The binder covered a patch of strands and adjoining loops on a cyclophilin-like domain-containing protein from Lactobacillaceae, a surface that mixed aromatic and aliphatic side chains with small polar ones. The binder was a nanobody (VHH) of 124 residues. Every structure and every effect on binding described here came from a prediction model, so each is at best a plausible guess and none was measured.

Target sequence: MKKISIEVQGKLYLAELEESKVSNEIQEQLPLNLKLNRSGSNEYYNSLPKSIKATANGTSHVQPGYIYYFAGSNAFSLNFADLNISPYSVIEIGRIVDSSLIEVLINGPETIDIKITLL

Starting nanobody: QVQLQESGGGLVQAGDSLRLSCAASGRTFRYSSMGWFRQAPGKEREFVAGINPNGGNTHYADFVKGRFTISRDNVKNTVYLQMNSLKPEDTAVYYCAAVPPDVDFTEPSNIDYWGQGTQVTVSS

This is the structural model for those sequences.
Amino acid sequence: MKKISIEVQGKLYLAELEESKVSNEIQEQLPLNLKLNRSGSNEYYNSLPKSIKATANGTSHVQPGYIYYFAGSNAFSLNFADLNISPYSVIEIGRIVDSSLIEVLINGPETIDIKITLL
Amino acid sequence: QVQLQESGGGLVQAGDSLRLSCAASGRTFRYSSMGWFRQAPGKEREFVAGINPNGGNTHYADFVKGRFTISRDNVKNTVYLQMNSLKPEDTAVYYCAAVPPDVDFTEPSNIDYWGQGTQVTVSS
């Protein structure tokens, strides 16, 4: 696991990214500034600036506090609720360590600006 | 799962333009490829245009010949079909459809989720 900080609304939150081929390609793009869109009641997401060449098996059951990658739109996602997204799948790439970020996301606006930095 | 509602159809003259909209509800729109199909009376439903989840790849039936443009707005959960240079042959009910991105969305039998349809009538 590689430690990262996620800055939201001027505050820093600890998270971790996996050491996988998909996650490593994402880590090569850090630091990132992303404007994330809220989708439904479970996630904030947007496309990465560069495509990911690696692939991995995914899951259709997204869970709160996990960080996902969706290959279909080259998207980074912070998840804050349970959802079954079958028949679609996403690749787990990490997790939020500081659980207070999950509450910020649950109660957050339509869009948020985040900054992601390797620690 | 996803509910789809088309709008923007109507009666127009040949050469006119129309913009169709398809509003999607449900939590999985951003993962879906979206497509437009049409069905004229007495004919099978046929593919018109498709777009992948991020909007970067589009596909068109040969009869479109650059007259139609598909687009999507993932914030508004809406897909559009801009139809220019309309011909009487374009008269049909137009349907919106949603599929996973690795499904061949040019085949109507692969589609699990359809809208109700919107009528487009082009008079000569």

Residues are numbered sequentially along each chain, without an antibody numbering scheme. On the target, the strands contributed S39, N42, E43, Y45, S47, F70, A75 and S77 to the patch, and the loops contributed S41, G72, S73, L83, N84, I85, P87, Y88 and V90.

At each step, a script mutated the best nanobody so far, called the incumbent, and the variant was compared with it. The first incumbent was the starting sequence, which the model could not place reliably on the target.

## Step 1: D102Y/V103I

The CDR3 mutations D102Y/V103I gave a predicted loss. They replaced an acid with an aromatic ring and slightly enlarged its hydrophobic neighbour. Neither parent nor variant had a dependable position on the target, so there were no contacts to explain the result. The starting design stayed.

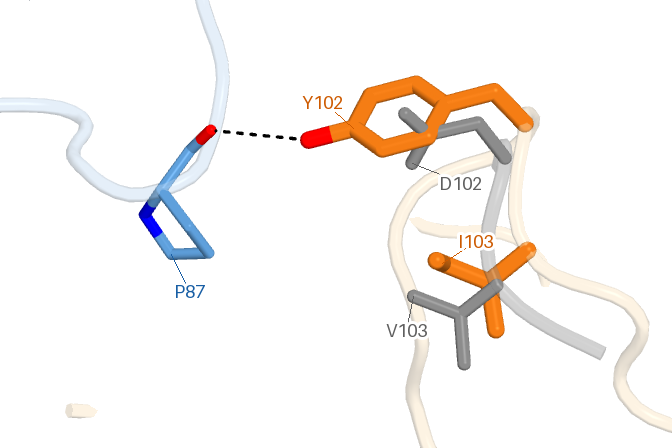
Close-up of D102Y/V103I with target P87, showing old side chains in gray, new ones in orange and the target in blue. In every panel, a dashed line is a polar contact in that particular model; the discussion ignores those that don't recur across predictions.

## Step 2: T28Y

T28Y, in CDR1, was predicted to leave binding about the same. A tyrosine offers much more surface for packing than a threonine, but the placement of the nanobody remained uncertain with either. The mutation was not kept.

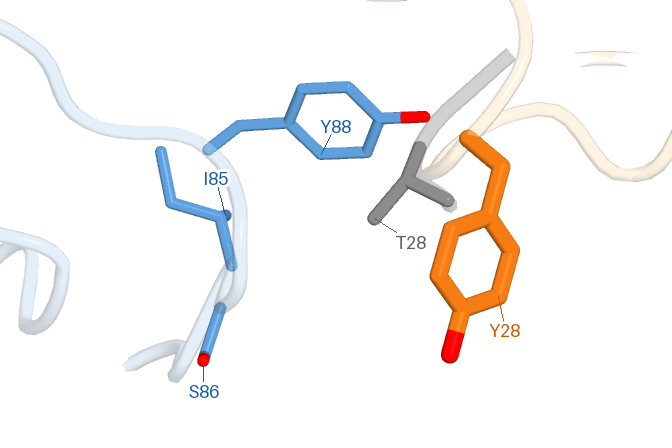
T28Y with target residues I85, S86 and Y88.

## Step 3: P100S/D112V

P100S/D112V, both in CDR3, was predicted to boost binding. The nanobody now settled into a defined pose, in which its V112 rested against target P87 and its S100 had no consistent partner. Valine suits the nonpolar ring of a proline better than a charged aspartate does, and removing the binder's own proline may have let CDR3 take a different shape. Because the mutations came together, the gain could not be assigned to either. This variant became the incumbent.

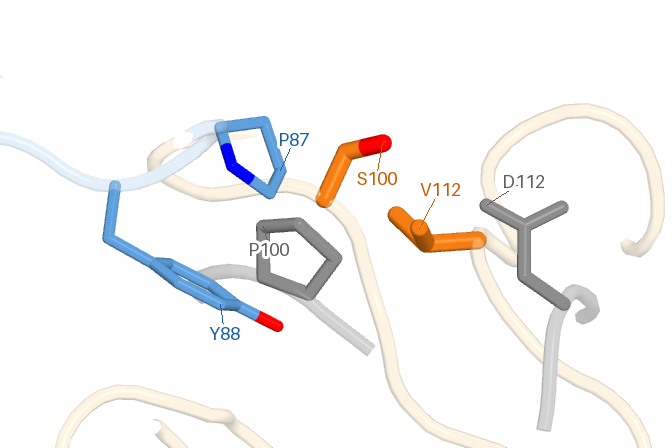
P100S/D112V with target residues P87 and Y88.

## Step 4: Y31W/V112I

Y31W in CDR1, combined with V112I in CDR3, produced a large predicted loss. In the incumbent, binder Y31 donated a hydrogen bond to target E43 and lay against target F70, I85 and Y88, while binder V112 touched target P87. The variant no longer had a credible pose.

Tyrosine fits a site like this because its ring can cover hydrophobic residues while its hydroxyl reaches an acid. Tryptophan is larger and carries its donor elsewhere, which may have spoiled the fit, though a share for V112I could not be excluded. Both mutations were dropped.

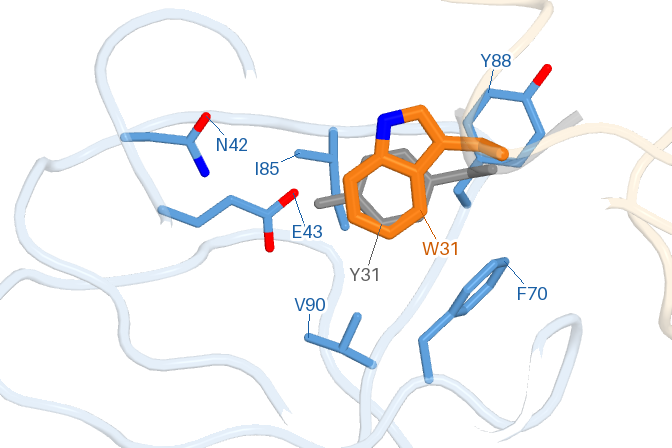
Y31W with target residues N42, E43, F70, I85, Y88 and V90.

## Step 5: Y31V/P53I

With Y31V in CDR1 and P53I in CDR2, the nanobody was predicted to bind far worse. Binder P53 had sat against target F70 and G72, so it shared F70 with binder Y31. After the change, the model could not settle on a placement. Valine lacks the reach and hydroxyl of tyrosine, and isoleucine lacks the compact ring and backbone constraint of proline. Either could have mattered, and the incumbent was retained.

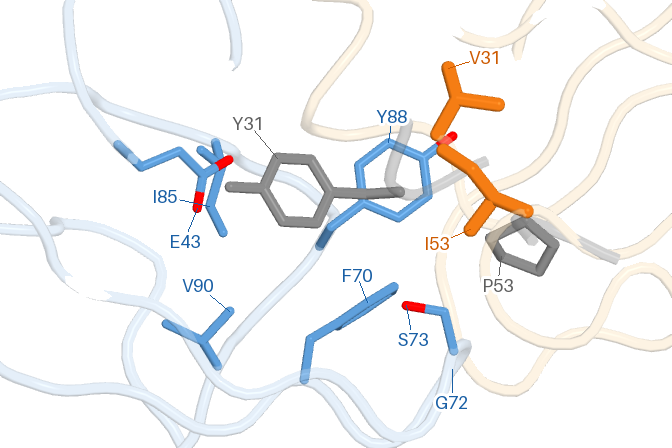
Y31V/P53I laid onto the earlier design's pose, with target residues including E43, F70, G72, I85 and Y88.

## Step 6: S32P

The single CDR1 mutation S32P was predicted to be very harmful. Binder S32 had both hydrogen-bonded to target Y88 and packed against it, whereas the proline variant had no trustworthy pose. Proline removes the backbone NH and restricts the conformation of the chain, so it may have distorted the loop right beside binder Y31. It was rejected.

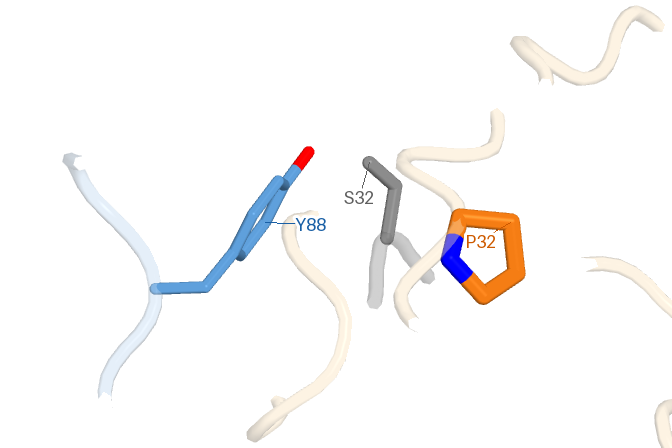
S32P with target Y88.

## Step 7: T28Y

T28Y, now made on the P100S/D112V background, was predicted to diminish binding. Binder T28 had been tucked against target I85 and Y88, and with tyrosine in its place the pose became uncertain. The ring was probably too bulky for that space. The same mutation had looked neutral in step 2, perhaps because there had been no settled interface to disturb. Threonine stayed.

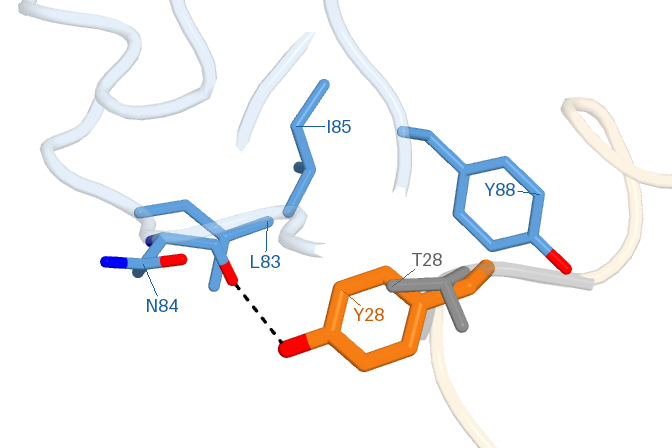
T28Y with target residues L83, N84, I85 and Y88.

## Step 8: S32T/A98P

The variant with S32T in CDR1 and A98P in CDR3 was a poorer predicted binder. Both original residues had been next to target Y88, with S32 hydrogen-bonded and packed against it and A98 only grazing it. The variant could not be placed with confidence. Threonine keeps a hydroxyl but adds a methyl branch that may have crowded the target's ring, while proline may have strained the base of CDR3. The two effects were not separated, and neither mutation was carried forward.

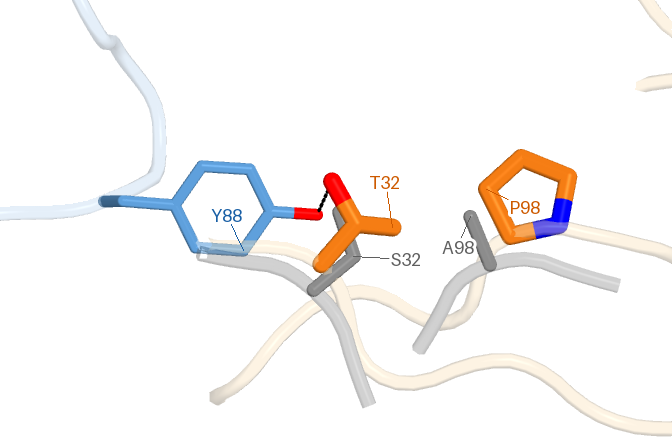
S32T/A98P with target Y88.

## Step 9: N52L

N52L, in CDR2, was predicted to be harmless but brought no gain. Neither the polar asparagine nor the similarly sized, hydrophobic leucine made lasting contact with the target, which probably explained the indifference. The incumbent kept N52.

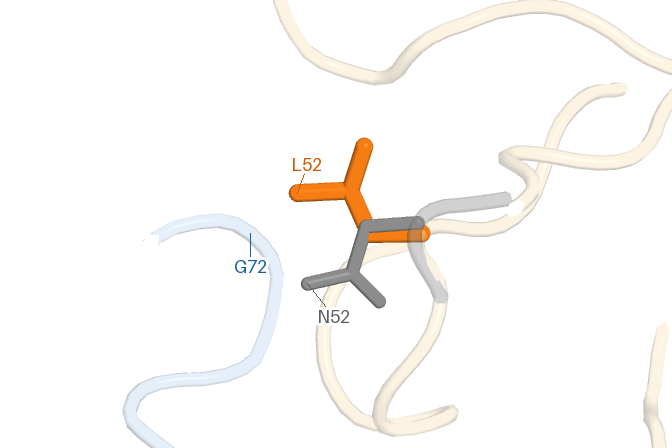
N52L with target G72.

## Step 10: S32A

S32A, in CDR1, brought a predicted gain. Alanine gave up the serine's hydrogen bond to target Y88 but still packed against that residue, so the bond was evidently dispensable. A hydroxyl must shed water to enter an interface, and a hydrogen bond does not always repay that cost; a plain methyl group may have sat more comfortably against the aromatic ring. The new incumbent carried S32A along with P100S/D112V.

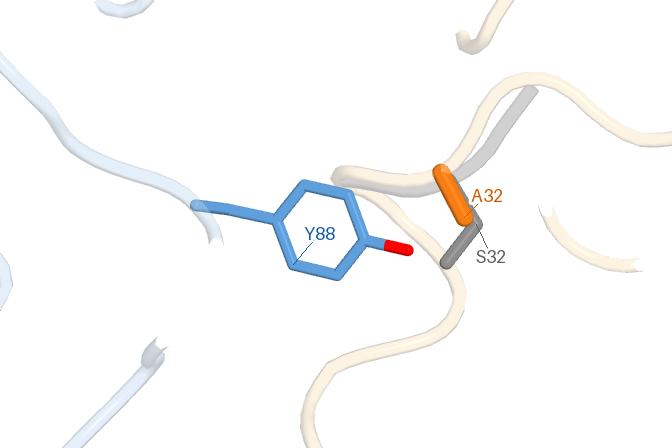
S32A with target Y88.

## Step 11: N54R

Predicted binding was essentially unchanged by N54R in CDR2. Binder N54 had leaned on target S73. Arginine kept that contact and reached further to form a hydrogen bond with target S47, and elsewhere binder R30 came to lie against target E43. The added contacts may have been offset by the cost of ordering a long, flexible side chain. The mutation was not adopted.

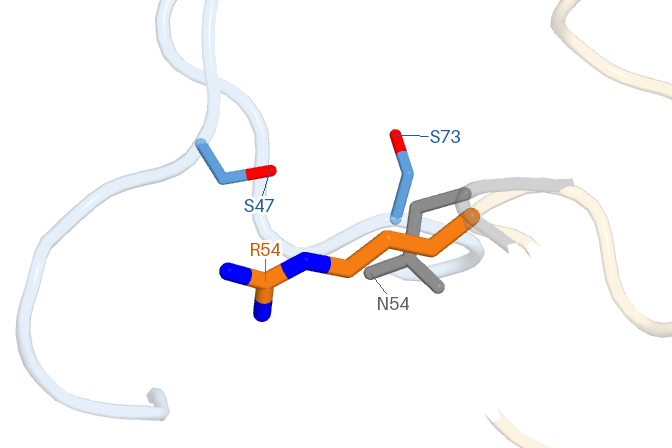
N54R with target residues S47 and S73.

## Step 12: N54Q

N54Q was predicted to be neutral. Like arginine, glutamine stayed against target S73 and added a hydrogen bond to target S47. A charged and an uncharged side chain had now made this bond without benefit, suggesting that it was worth little, perhaps because water could satisfy the serine equally well. N54 remained.

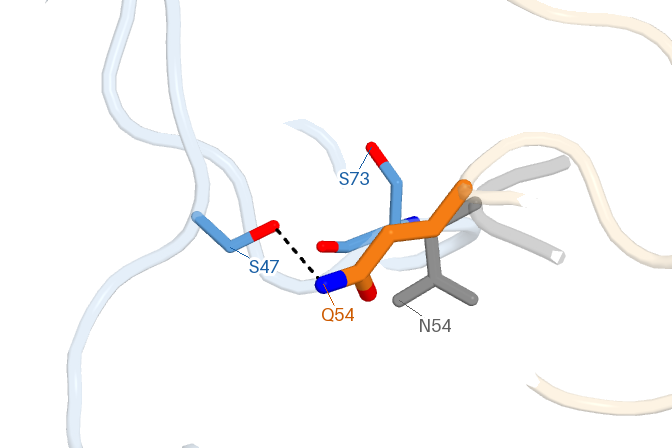
N54Q with target residues S47 and S73.

## Step 13: V99Y

V99Y, in CDR3, gave a large predicted gain. Binder residue 99 made a backbone hydrogen bond to target Y88 both before and after, and the new ring added no target contact. Binder V112 even lost its packing against target P87. The contacts therefore did not explain the improvement. The tyrosine might have supported the binding conformation of CDR3 from within the nanobody, but that was conjecture. V99Y joined the incumbent.

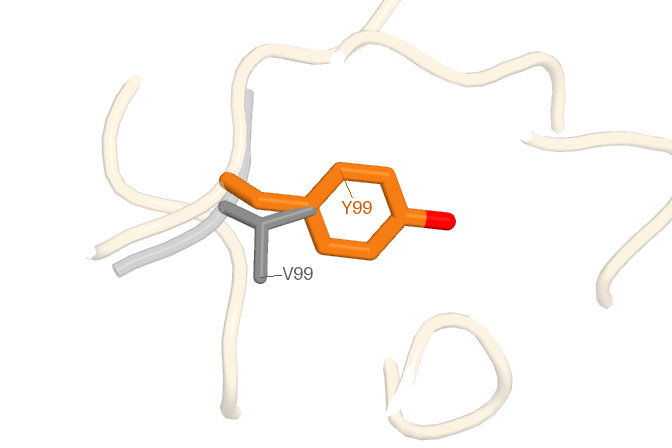
V99Y, with no target residue close enough to be drawn.

## Step 14: Y31I

Y31I, made alone in CDR1, was predicted to diminish binding sharply. Binder Y31 had hydrogen-bonded to target E43 and packed against target F70, I85, Y88 and V90. Isoleucine kept only F70 and Y88, and the nanobody shifted, bringing its R27 against target I85.

This step isolated position 31, which steps 4 and 5 had not. Taken together, the tryptophan, valine and isoleucine variants suggested that hydrophobicity was not enough, and that the site favored tyrosine's particular shape and hydroxyl. Y31 was kept.

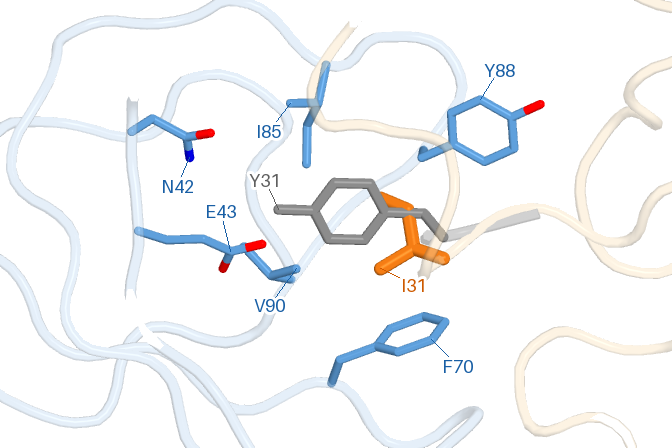
Y31I with target residues N42, E43, F70, I85, Y88 and V90.

## Step 15: A32L

The CDR1 variant A32L was predicted to bind worse. Leucine still packed against target Y88, but binder T28 lost its contact with that residue and binder Y31 lost target V90. Binder R27 gained packing against target G40 and a hydrogen bond to its backbone, which did not compensate. The larger side chain probably nudged CDR1 out of its seat. Along with the proline and threonine variants, this pointed to a position with little spare room, and alanine stayed.

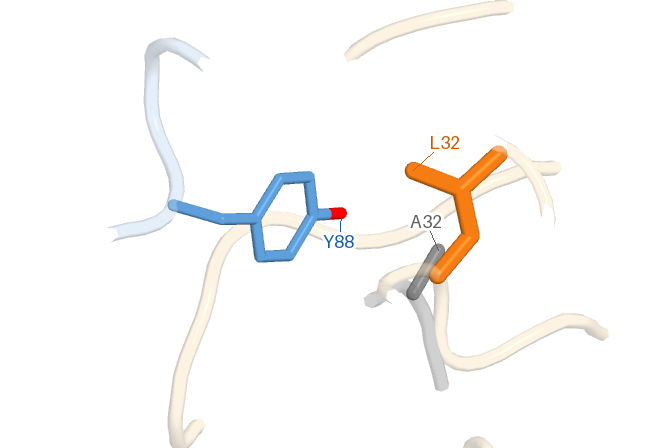
A32L with target Y88.

## Step 16: V112S

V112S, in CDR3, led to a predicted loss. In the incumbent, binder V112 only brushed target Y88, and the serine made similarly faint contact with target P87. Binder R30 gained packing against target E43. These small changes did not account for the result, although valine may have helped to hold CDR3 in shape. The mutation was discarded.

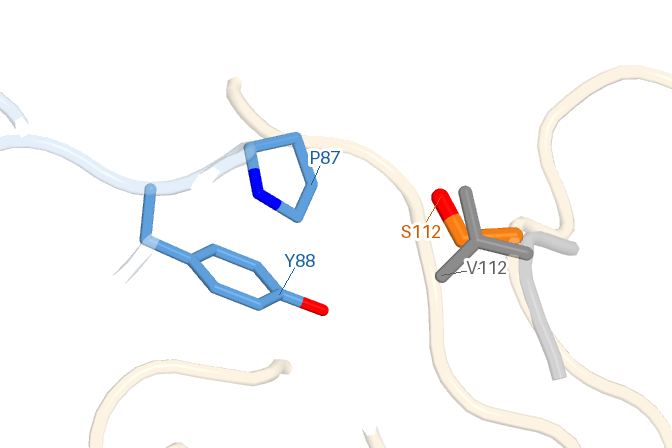
V112S with target residues P87 and Y88.

## The final design

The best design was the incumbent from step 13, carrying S32A/V99Y/P100S/D112V. It was a far better predicted binder than the starting nanobody, and the model had moderate confidence in its interface.

Final nanobody: QVQLQESGGGLVQAGDSLRLSCAASGRTFRYASMGWFRQAPGKEREFVAGINPNGGNTHYADFVKGRFTISRDNVKNTVYLQMNSLKPEDTAVYYCAAYSPDVDFTEPSNIVYWGQGTQVTVSS

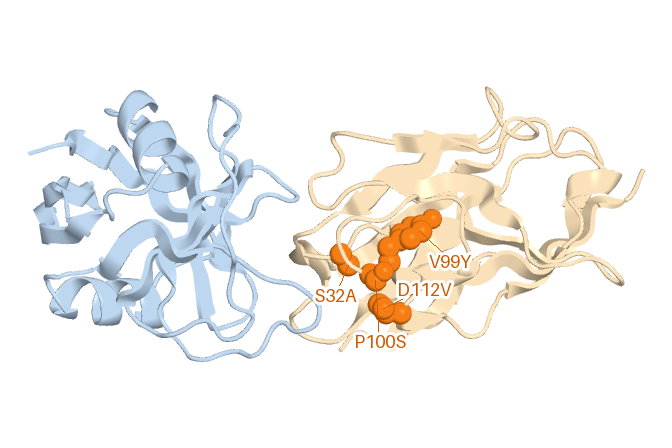
The whole final complex, with the target in pale blue, the binder in pale orange and the side chains that differ from the start as orange spheres.

## What the target wanted from a binder

The predictions favored a binder organized around target Y88 and its hydrophobic neighbours, with CDR1 carrying most of the interface. Binder position 31 called for tyrosine, which packed against target F70, I85, Y88 and V90 while hydrogen-bonding to target E43. Beside it, compact residues were preferred: alanine at 32 against target Y88, and threonine at 28 against target I85 and Y88. Binder R30 formed a salt bridge with target E43 and lay on target Y45, and binder R27 rested on target L83, though neither arginine was tested by mutation.

In CDR3, the predictions favored tyrosine at 99, whose backbone bonded to target Y88, and valine over serine at 112, both for reasons the contacts left open. S100 was never assessed alone, and the unmutated binder P101 covered target P87 and Y88. In CDR2, binder P53 sat on target F70 and G72, while positions 52 and 54 tolerated the substitutions tried.

The changes to avoid, by these predictions, were replacing binder Y31, adding bulk at 28 or 32, and putting proline at 32. Extra hydrogen bonds were a poor guide: reaching target S47 brought no predicted benefit, and giving up the serine's bond to target Y88 came with a predicted gain.